Engineer: The target is a putative esterase from Bacillota: MNRTEIRVRYSETDQMGVVYHANYLAWFEVGRVEYLRDIGLDYRAMESQGIMVPVLEVNCKYRHPAKYDDIVTVETRLSEVKRAKFYFEYMVFRKEDSELLATGRTEHIFVDSEFRPINLKKQHPQMWEKLNR

The starting design is an antibody Fv: VH: EVQLVQSGAEVKKPGASVKVSCKASGYTSTEYLVHWVRQAPGQGLEWIGGIQPDIDLIVYRRKFQGRVTMTADTSTSTVYMELSSLRSEDTAVYYCARRKEKITGAVWGQGTLVTVSS VL: DVQVTQSPSSLSASVGDRVTITCRSSQSLDNNPYGNTLSWYLHKPGKAPQLLIYEISNRLSGVPDRFSGSGSGTDFTLTISSLQPEDFATYYCMQSNILSATFGQGTKVEIK

Co-folded model of the target and the binder:
Amino acid sequence: MNRTEIRVRYSETDQMGVVYHANYLAWFEVGRVEYLRDIGLDYRAMESQGIMVPVLEVNCKYRHPAKYDDIVTVETRLSEVKRAKFYFEYMVFRKEDSELLATGRTEHIFVDSEFRPINLKKQHPQMWEKLNR
Amino acid sequence: EVQLVQSGAEVKKPGASVKVSCKASGYTSTEYLVHWVRQAPGQGLEWIGGIQPDIDLIVYRRKFQGRVTMTADTSTSTVYMELSSLRSEDTAVYYCARRKEKITGAVWGQGTLVTVSS
Amino acid sequence: DVQVTQSPSSLSASVGDRVTITCRSSQSLDNNPYGNTLSWYLHKPGKAPQLLIYEISNRLSGVPDRFSGSGSGTDFTLTISSLQPEDFATYYCMQSNILSATFGQGTKVEIK
Repeated sequence: MNRTEIRVRYSETDQMGVVYHANYLAWFEVGRVEYLRDIGLDYRAMESQGIMVPVLEVNCKYRHPAKYDDIVTVETRLSEVKRAKFYFEYMVFRKEDSELLATGRTEHIFVDSEFRPINLKKQHPQMWEKLNR
Repeated sequence: EVQLVQSGAEVKKPGASVKVSCKASGYTSTEYLVHWVRQAPGQGLEWIGGIQPDIDLIVYRRKFQGRVTMTADTSTSTVYMELSSLRSEDTAVYYCARRKEKITGAVWGQGTLVTVSS
Repeated sequence: DVQVTQSPSSLSASVGDRVTITCRSSQSLDNNPYGNTLSWYLHKPGKAPQLLIYEISNRLSGVPDRFSGSGSGTDFTLTISSLQPEDFATYYCMQSNILSATFGQGTKVEIK
């Protein structure tokens, strides 16, 4: 699990100071990138090896609004790893009161530079091992 | 050269299920995405979904989600498509197809006629 | 959810005619992050579909050079430079990526 803190910016909010829904997806991305970095996987390094990781599906459930200048904690965990696909789950909390603001799930696939699915276990066993620790 | 050989024609009643097989022969591998496509009488081609067994990848067209199940037997280089809760509009010729090297849809099975009638 | 629309739905032509069939996608295929591409198929009754053109403009080995594919963005074209008797068939474009495939409605090319 990775925990990443983000201070909510004014530009992320609407006229009432409430965070616009799409910005939660950007926060999921931040958490996902930091999770991968923590386990020794870097998007730039994967791309230099001809490995891309497109997002297949994003789900977000909104519970309570985040507001300008809140500090939010994005908790990110790798919930399932398959041969070519993997899944992240997210929980977004307000740091001040620990209130759950949103939950989410993303689905990802490993593909080569021609967008063909990669058998990661077979073709990149060291990366596979990092995902399955 | 890879050939795809499908199971024979089937006649089913509404509400039943049908399971069509697609066996790769000659030079074979489970490392390719196998697509399923159908054509009802007087209609165009319709993609149903696909399966790539070696990576446990299964994708279904949304229209068929919940009625279609795709499986594989890697020991026989065979993939299966099962369609449940059959209706008369499911009467069609069902094709499997896969890529040859990097070219999607270059190899097709001979087709399997499924007739759904009361 | 990329949709493709073919036009025309049918056409009548004579042997030797130049035939053009268009396919429009609901989303641009340029710089697509999911590798969306477009293919063209020929289909005759009682036979399996036959791939002609893959990745917009690449002719499959063994397909006659009178068939060509072109296009970019949302607009794609199959051209038959000089129609032959064996070319009377139904033609389909197909948009695909790793998640899905979608066929156009088809274009029936009939003898005039």

How does it sit?

Analyst: Every structure and binding effect discussed here is a computed prediction, not a measurement. Numbering runs sequentially along each chain; HC and LC mark the binder's heavy and light chains, and unmarked residues are the target's.

The Fv covers a site made mostly of loops. HC Ile55, HC Leu57 and LC Ile98 gather around Pro117, while LC Tyr34 and LC Leu99 meet the stretch from Pro54 to Leu56. HC Arg99 lies against Arg116, and HC Asp54 hydrogen-bonds to Arg83 and Asn119. Salt bridges join HC Glu31 to Lys122 and HC Lys102 to Glu114. Each step is compared with the reference, the best design so far.

Engineer: Does glutamine in place of HC Leu57 make a stronger binder or a weaker one?

Analyst: A weaker one, by prediction. The leucine rests on Pro117, and the variant has no reliable modelled placement. A polar amide probably suits that nonpolar ring less well.

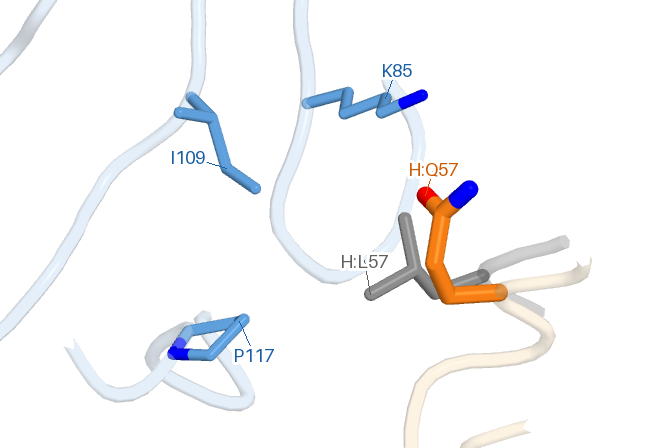
Glutamine in place of HC Leu57 near Lys85, Ile109 and Pro117, with the old side chain gray, the new one orange and target residues blue. In every panel, a dashed line is a polar contact in that particular model; the description keeps to bonds found in a majority of the models.

Engineer: With aspartate in place of HC Lys102, is binding tighter or looser?

Analyst: Neither; it is predicted to bind about as well, so lysine stays. Lysine pairs with Glu114 and touches Arg116. Aspartate pairs with Arg116 but sits near the negative Glu114, apparently trading one attraction for another.

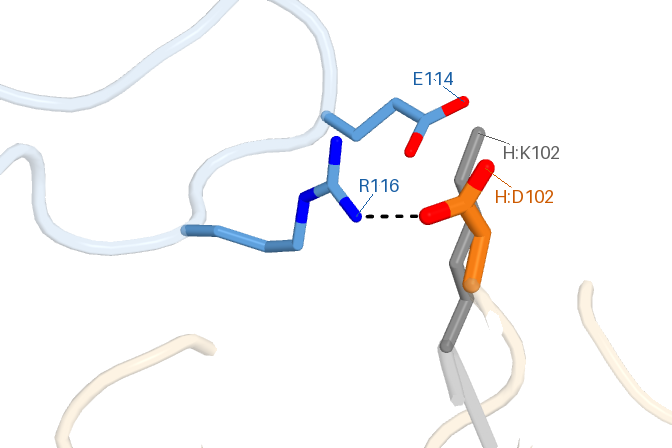
Aspartate in place of HC Lys102, with Glu114 and Arg116.

Engineer: Is tryptophan in place of HC Ile55 good or bad news?

Analyst: Bad news: predicted binding suffers greatly. Isoleucine nestles among Arg83, Ala84, Pro117 and Asn119. The double ring may be too bulky there, though the variant's structure is too uncertain to show it.

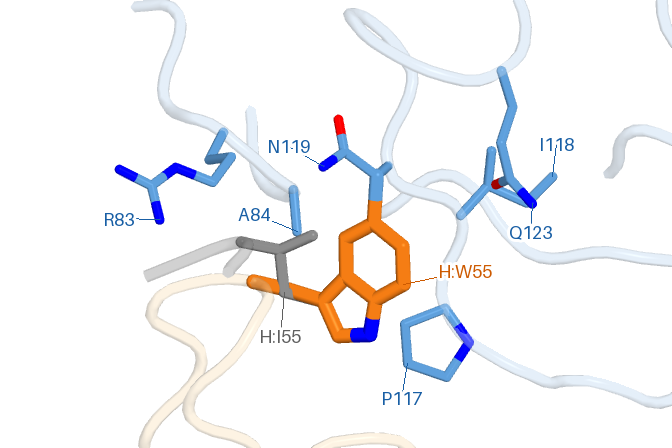
Tryptophan in place of HC Ile55, with Arg83, Ala84, Pro117 and Asn119.

Engineer: What does arginine in place of HC Thr104 do to affinity?

Analyst: It raises predicted affinity, and this becomes the reference. Threonine has no lasting contact, whereas the longer arginine grazes Glu114 and Phe115, plausibly helped by its positive charge. HC Tyr32 also settles against Arg116 and LC Ile98 against Pro54, while HC Ile55 leaves Pro117 and HC Lys102 leaves Arg116, so the benefit may be partly indirect.

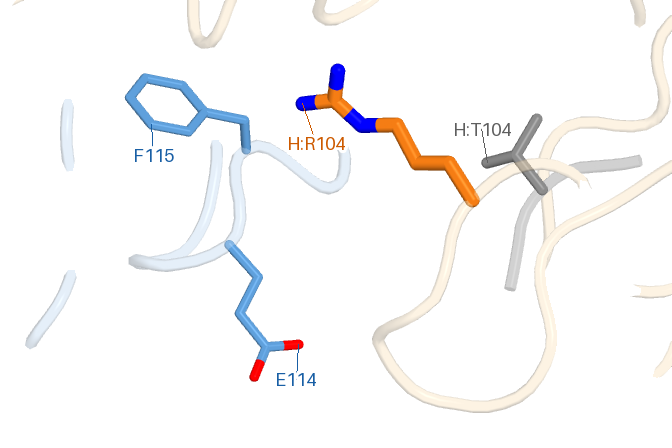
Arginine in place of HC Thr104, with Glu114 and Phe115.

Engineer: How does binding shift, if at all, with glutamate in place of HC Tyr32?

Analyst: Computed binding hardly shifts, so tyrosine stays. Its packing against Arg116 gives way to a salt bridge, perhaps of similar worth. HC Ile55 regains Pro117 and HC Lys102 pairs with Glu114, without net benefit.

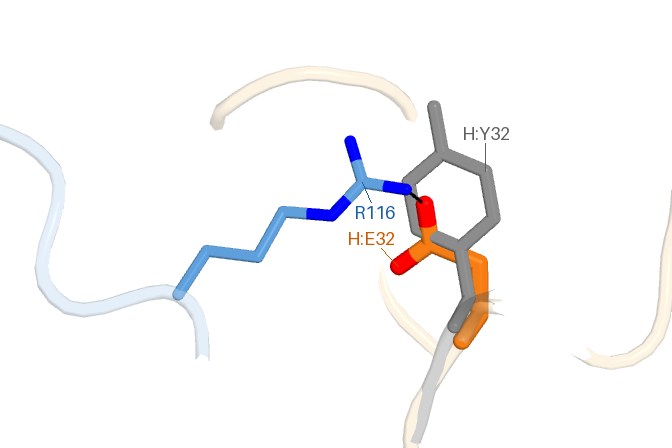
Glutamate in place of HC Tyr32, with Arg116.

Engineer: Is the binder stronger or weaker with phenylalanine in place of LC Leu99?

Analyst: Weaker, as modelled. The ring keeps leucine's contact with Leu56 and adds Ile109, but LC Ile98 loses both Ile109 and Pro54, suggesting that the larger residue crowds its neighbor. LC Glu55 also nears the like-charged Glu114.

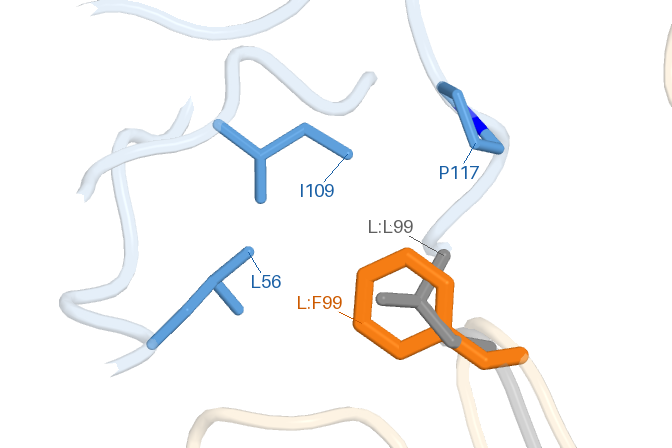
Phenylalanine in place of LC Leu99, with Leu56, Ile109 and Pro117.

Engineer: Does lysine in place of LC Ile98 tighten or loosen binding?

Analyst: It is expected to loosen it greatly. Isoleucine sits in a hydrophobic patch of Pro54, Ile109, Val111, Phe115 and Pro117. The variant cannot be placed with confidence, but burying a charge there would likely be costly.

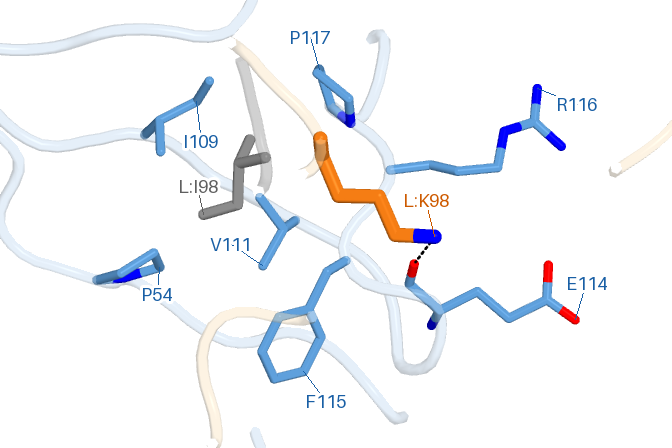
Lysine in place of LC Ile98, with Pro54, Ile109, Val111, Phe115 and Pro117.

Engineer: What's the news on valine in place of HC Tyr32 together with serine in place of HC Arg99?

Analyst: Predicted binding suffers. Both original residues lean on Arg116, and neither shorter replacement keeps hold of the target. HC Lys102 moves from Glu114 to Arg116, and LC Ile98 loses Pro54. Reduced packing around Arg116 may be responsible, but this step cannot separate the two changes.

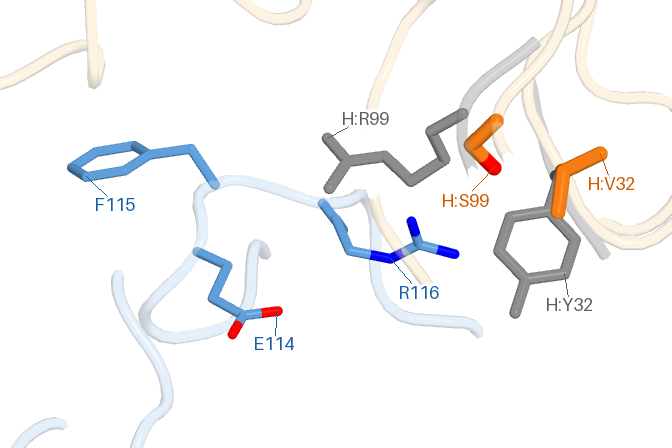
Valine in place of HC Tyr32 and serine in place of HC Arg99, with Glu114, Phe115 and Arg116.

Engineer: What happens to affinity with tyrosine in place of HC Arg104?

Analyst: Computed affinity falls sharply. Arginine's light touch on Glu114 and Phe115 disappears, and tyrosine finds no stable partner. HC Tyr32 also loses Arg116, and LC Ile98 loses Pro54 and Ile109. Those wider losses may explain the size of the drop.

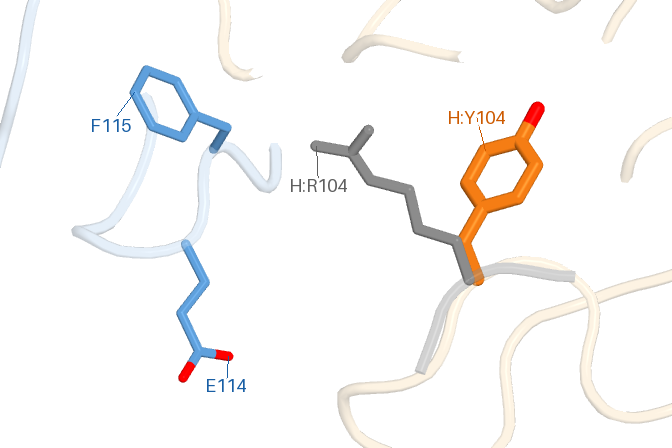
Tyrosine in place of HC Arg104, with Glu114 and Phe115.

Engineer: Does binding shift with valine in place of LC Ile98?

Analyst: Not appreciably in the prediction, so isoleucine stays. Valine, one carbon smaller, misses Pro54 but retains the rest of the hydrophobic patch, which seems sufficient. Elsewhere, HC Ile55 regains Pro117 and HC Asp54 loses its hydrogen bond to Asn119.

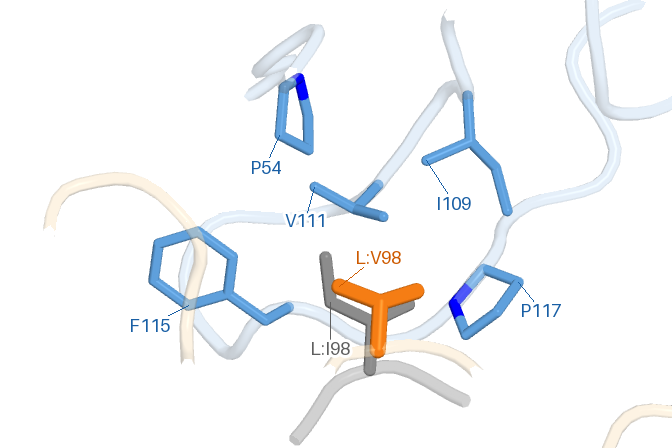
Valine in place of LC Ile98, with Pro54, Ile109, Val111, Phe115 and Pro117.

Engineer: Does tryptophan in place of HC Asp54 give a stronger or weaker binder?

Analyst: A far weaker one is predicted. Aspartate hydrogen-bonds to Asn119, while tryptophan yields no trustworthy arrangement of the complex. A large ring may simply not fit this polar spot.

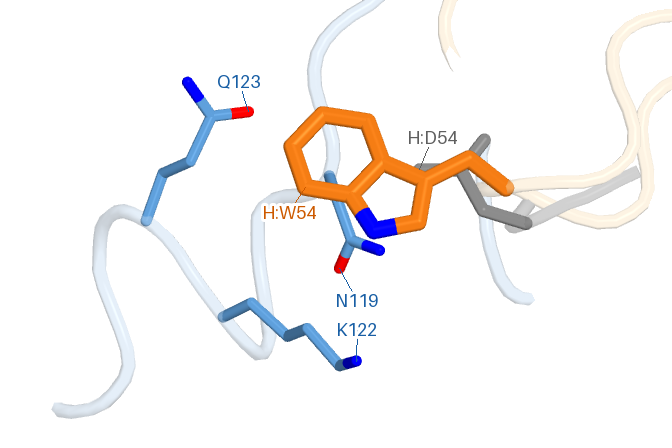
Tryptophan in place of HC Asp54, with Asn119, Lys122 and Gln123.

Engineer: And leucine in place of LC Tyr34: tighter or looser?

Analyst: Tighter, as modelled, and it becomes the reference. Tyrosine lies against Pro54 and Val55; leucine brushes those along with Leu56 and Phe115. A compact nonpolar side chain may suit this surface better, although such faint contacts explain little. HC Ile55 also returns to Pro117, while LC Glu55 approaches Glu114.

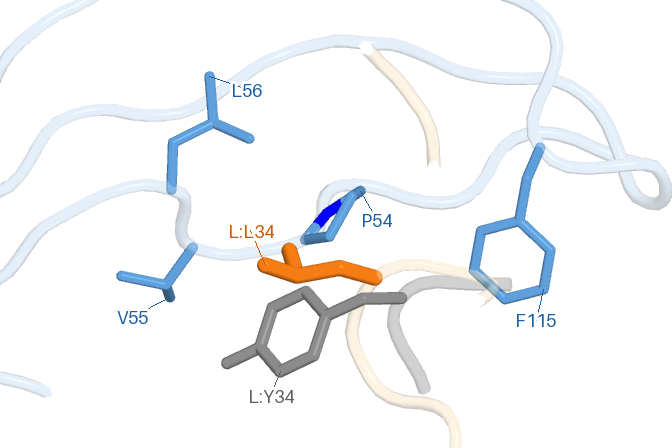
Leucine in place of LC Tyr34, with Pro54, Val55, Leu56 and Phe115.

Engineer: Is glycine in place of HC Arg99 good or bad news?

Analyst: Bad news: computed binding drops. Glycine has no side chain to lay against Arg116, and HC Tyr32 loses that contact too. HC Gln52 gives up a hydrogen bond to the Pro117 backbone, and LC Ile98 leaves Pro54. A new backbone hydrogen bond from HC Glu101 to Arg116 apparently cannot compensate.

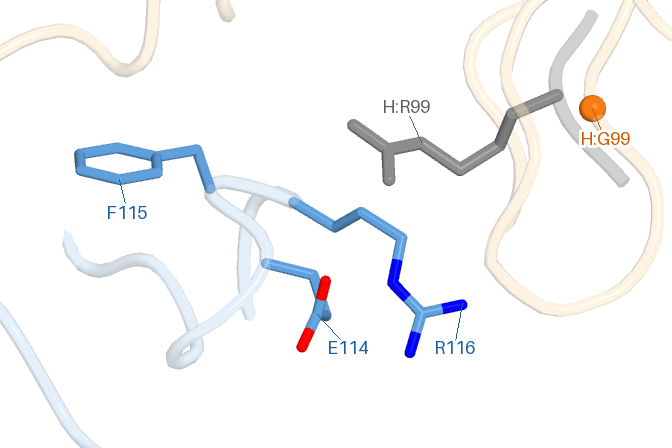
Glycine in place of HC Arg99, with Glu114, Phe115 and Arg116.

Engineer: What do glycine in place of HC Lys102 and tryptophan in place of HC Ala106 together do to affinity?

Analyst: They raise predicted affinity, and both enter the reference. Lysine's contact with Glu114 goes, and neither new residue steadily touches the target. However, HC Arg104 now rests against Phe115, and HC Asp54 against Asn119. The HC loop carrying both changes may settle differently, but neither can be credited alone.

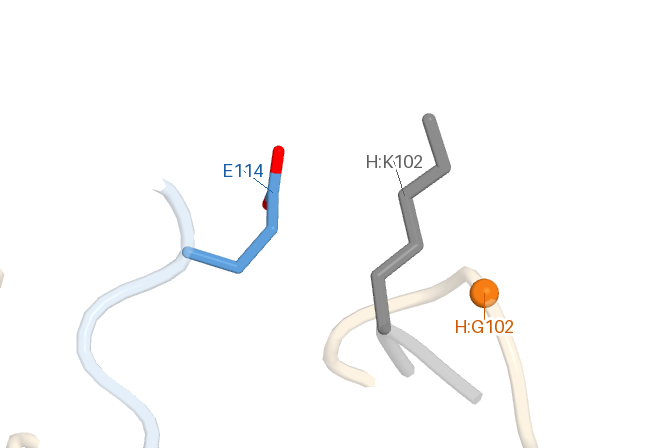
Glycine in place of HC Lys102, with Glu114.

Engineer: How does binding shift with proline in place of HC Asp54?

Analyst: Modelled binding stays about level, so aspartate remains. Proline gives up the hydrogen bond to Asn119 and only skims that residue and Arg83. HC Glu31 trades its Lys122 salt bridge for a hydrogen bond to Asn119, possibly compensating.

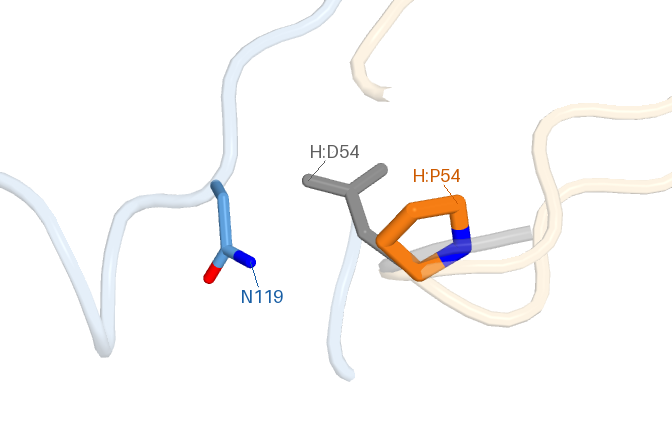
Proline in place of HC Asp54, with Asn119.

Engineer: Which design ranks best overall?

Analyst: The one with arginine in place of HC Thr104, leucine in place of LC Tyr34, glycine in place of HC Lys102 and tryptophan in place of HC Ala106. It is predicted to bind far better than the start, with a confidently modelled interface: VH: EVQLVQSGAEVKKPGASVKVSCKASGYTSTEYLVHWVRQAPGQGLEWIGGIQPDIDLIVYRRKFQGRVTMTADTSTSTVYMELSSLRSEDTAVYYCARRKEGIRGWVWGQGTLVTVSS VL: DVQVTQSPSSLSASVGDRVTITCRSSQSLDNNPLGNTLSWYLHKPGKAPQLLIYEISNRLSGVPDRFSGSGSGTDFTLTISSLQPEDFATYYCMQSNILSATFGQGTKVEIK

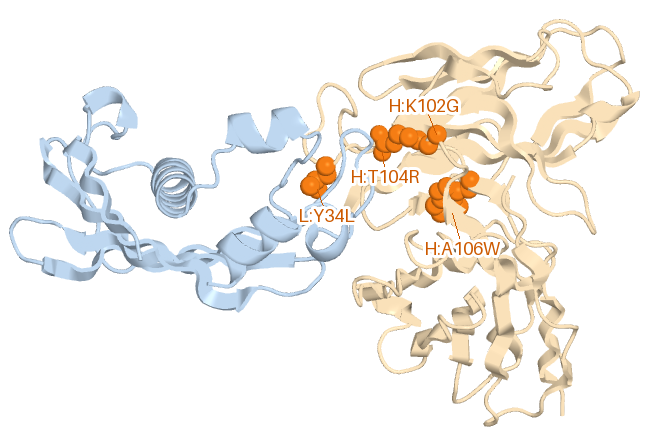
The whole final complex, with the target pale blue, the binder pale orange and side chains that differ from the start as orange spheres.

Engineer: What does this target want from a binder?

Analyst: The predictions favor modestly sized nonpolar side chains: HC Ile55 and HC Leu57 around Ala84 and Pro117, isoleucine or valine at LC 98 in the hydrophobic patch, and leucines at LC 34 and LC 99 near Leu56.

Along the loop from Glu114 to Arg116, they favor arginines at HC 99 and HC 104, with tyrosine or glutamate at HC 32. HC 102 needs no salt bridge, and does best as glycine paired with HC Trp106. Beside Asn119, HC 54 accepts aspartate or proline.

They disfavor aromatic bulk at HC 54, HC 55, HC 104 and LC 99, glutamine at HC 57, lysine at LC 98, and removing the HC Arg99 side chain that lies against Arg116.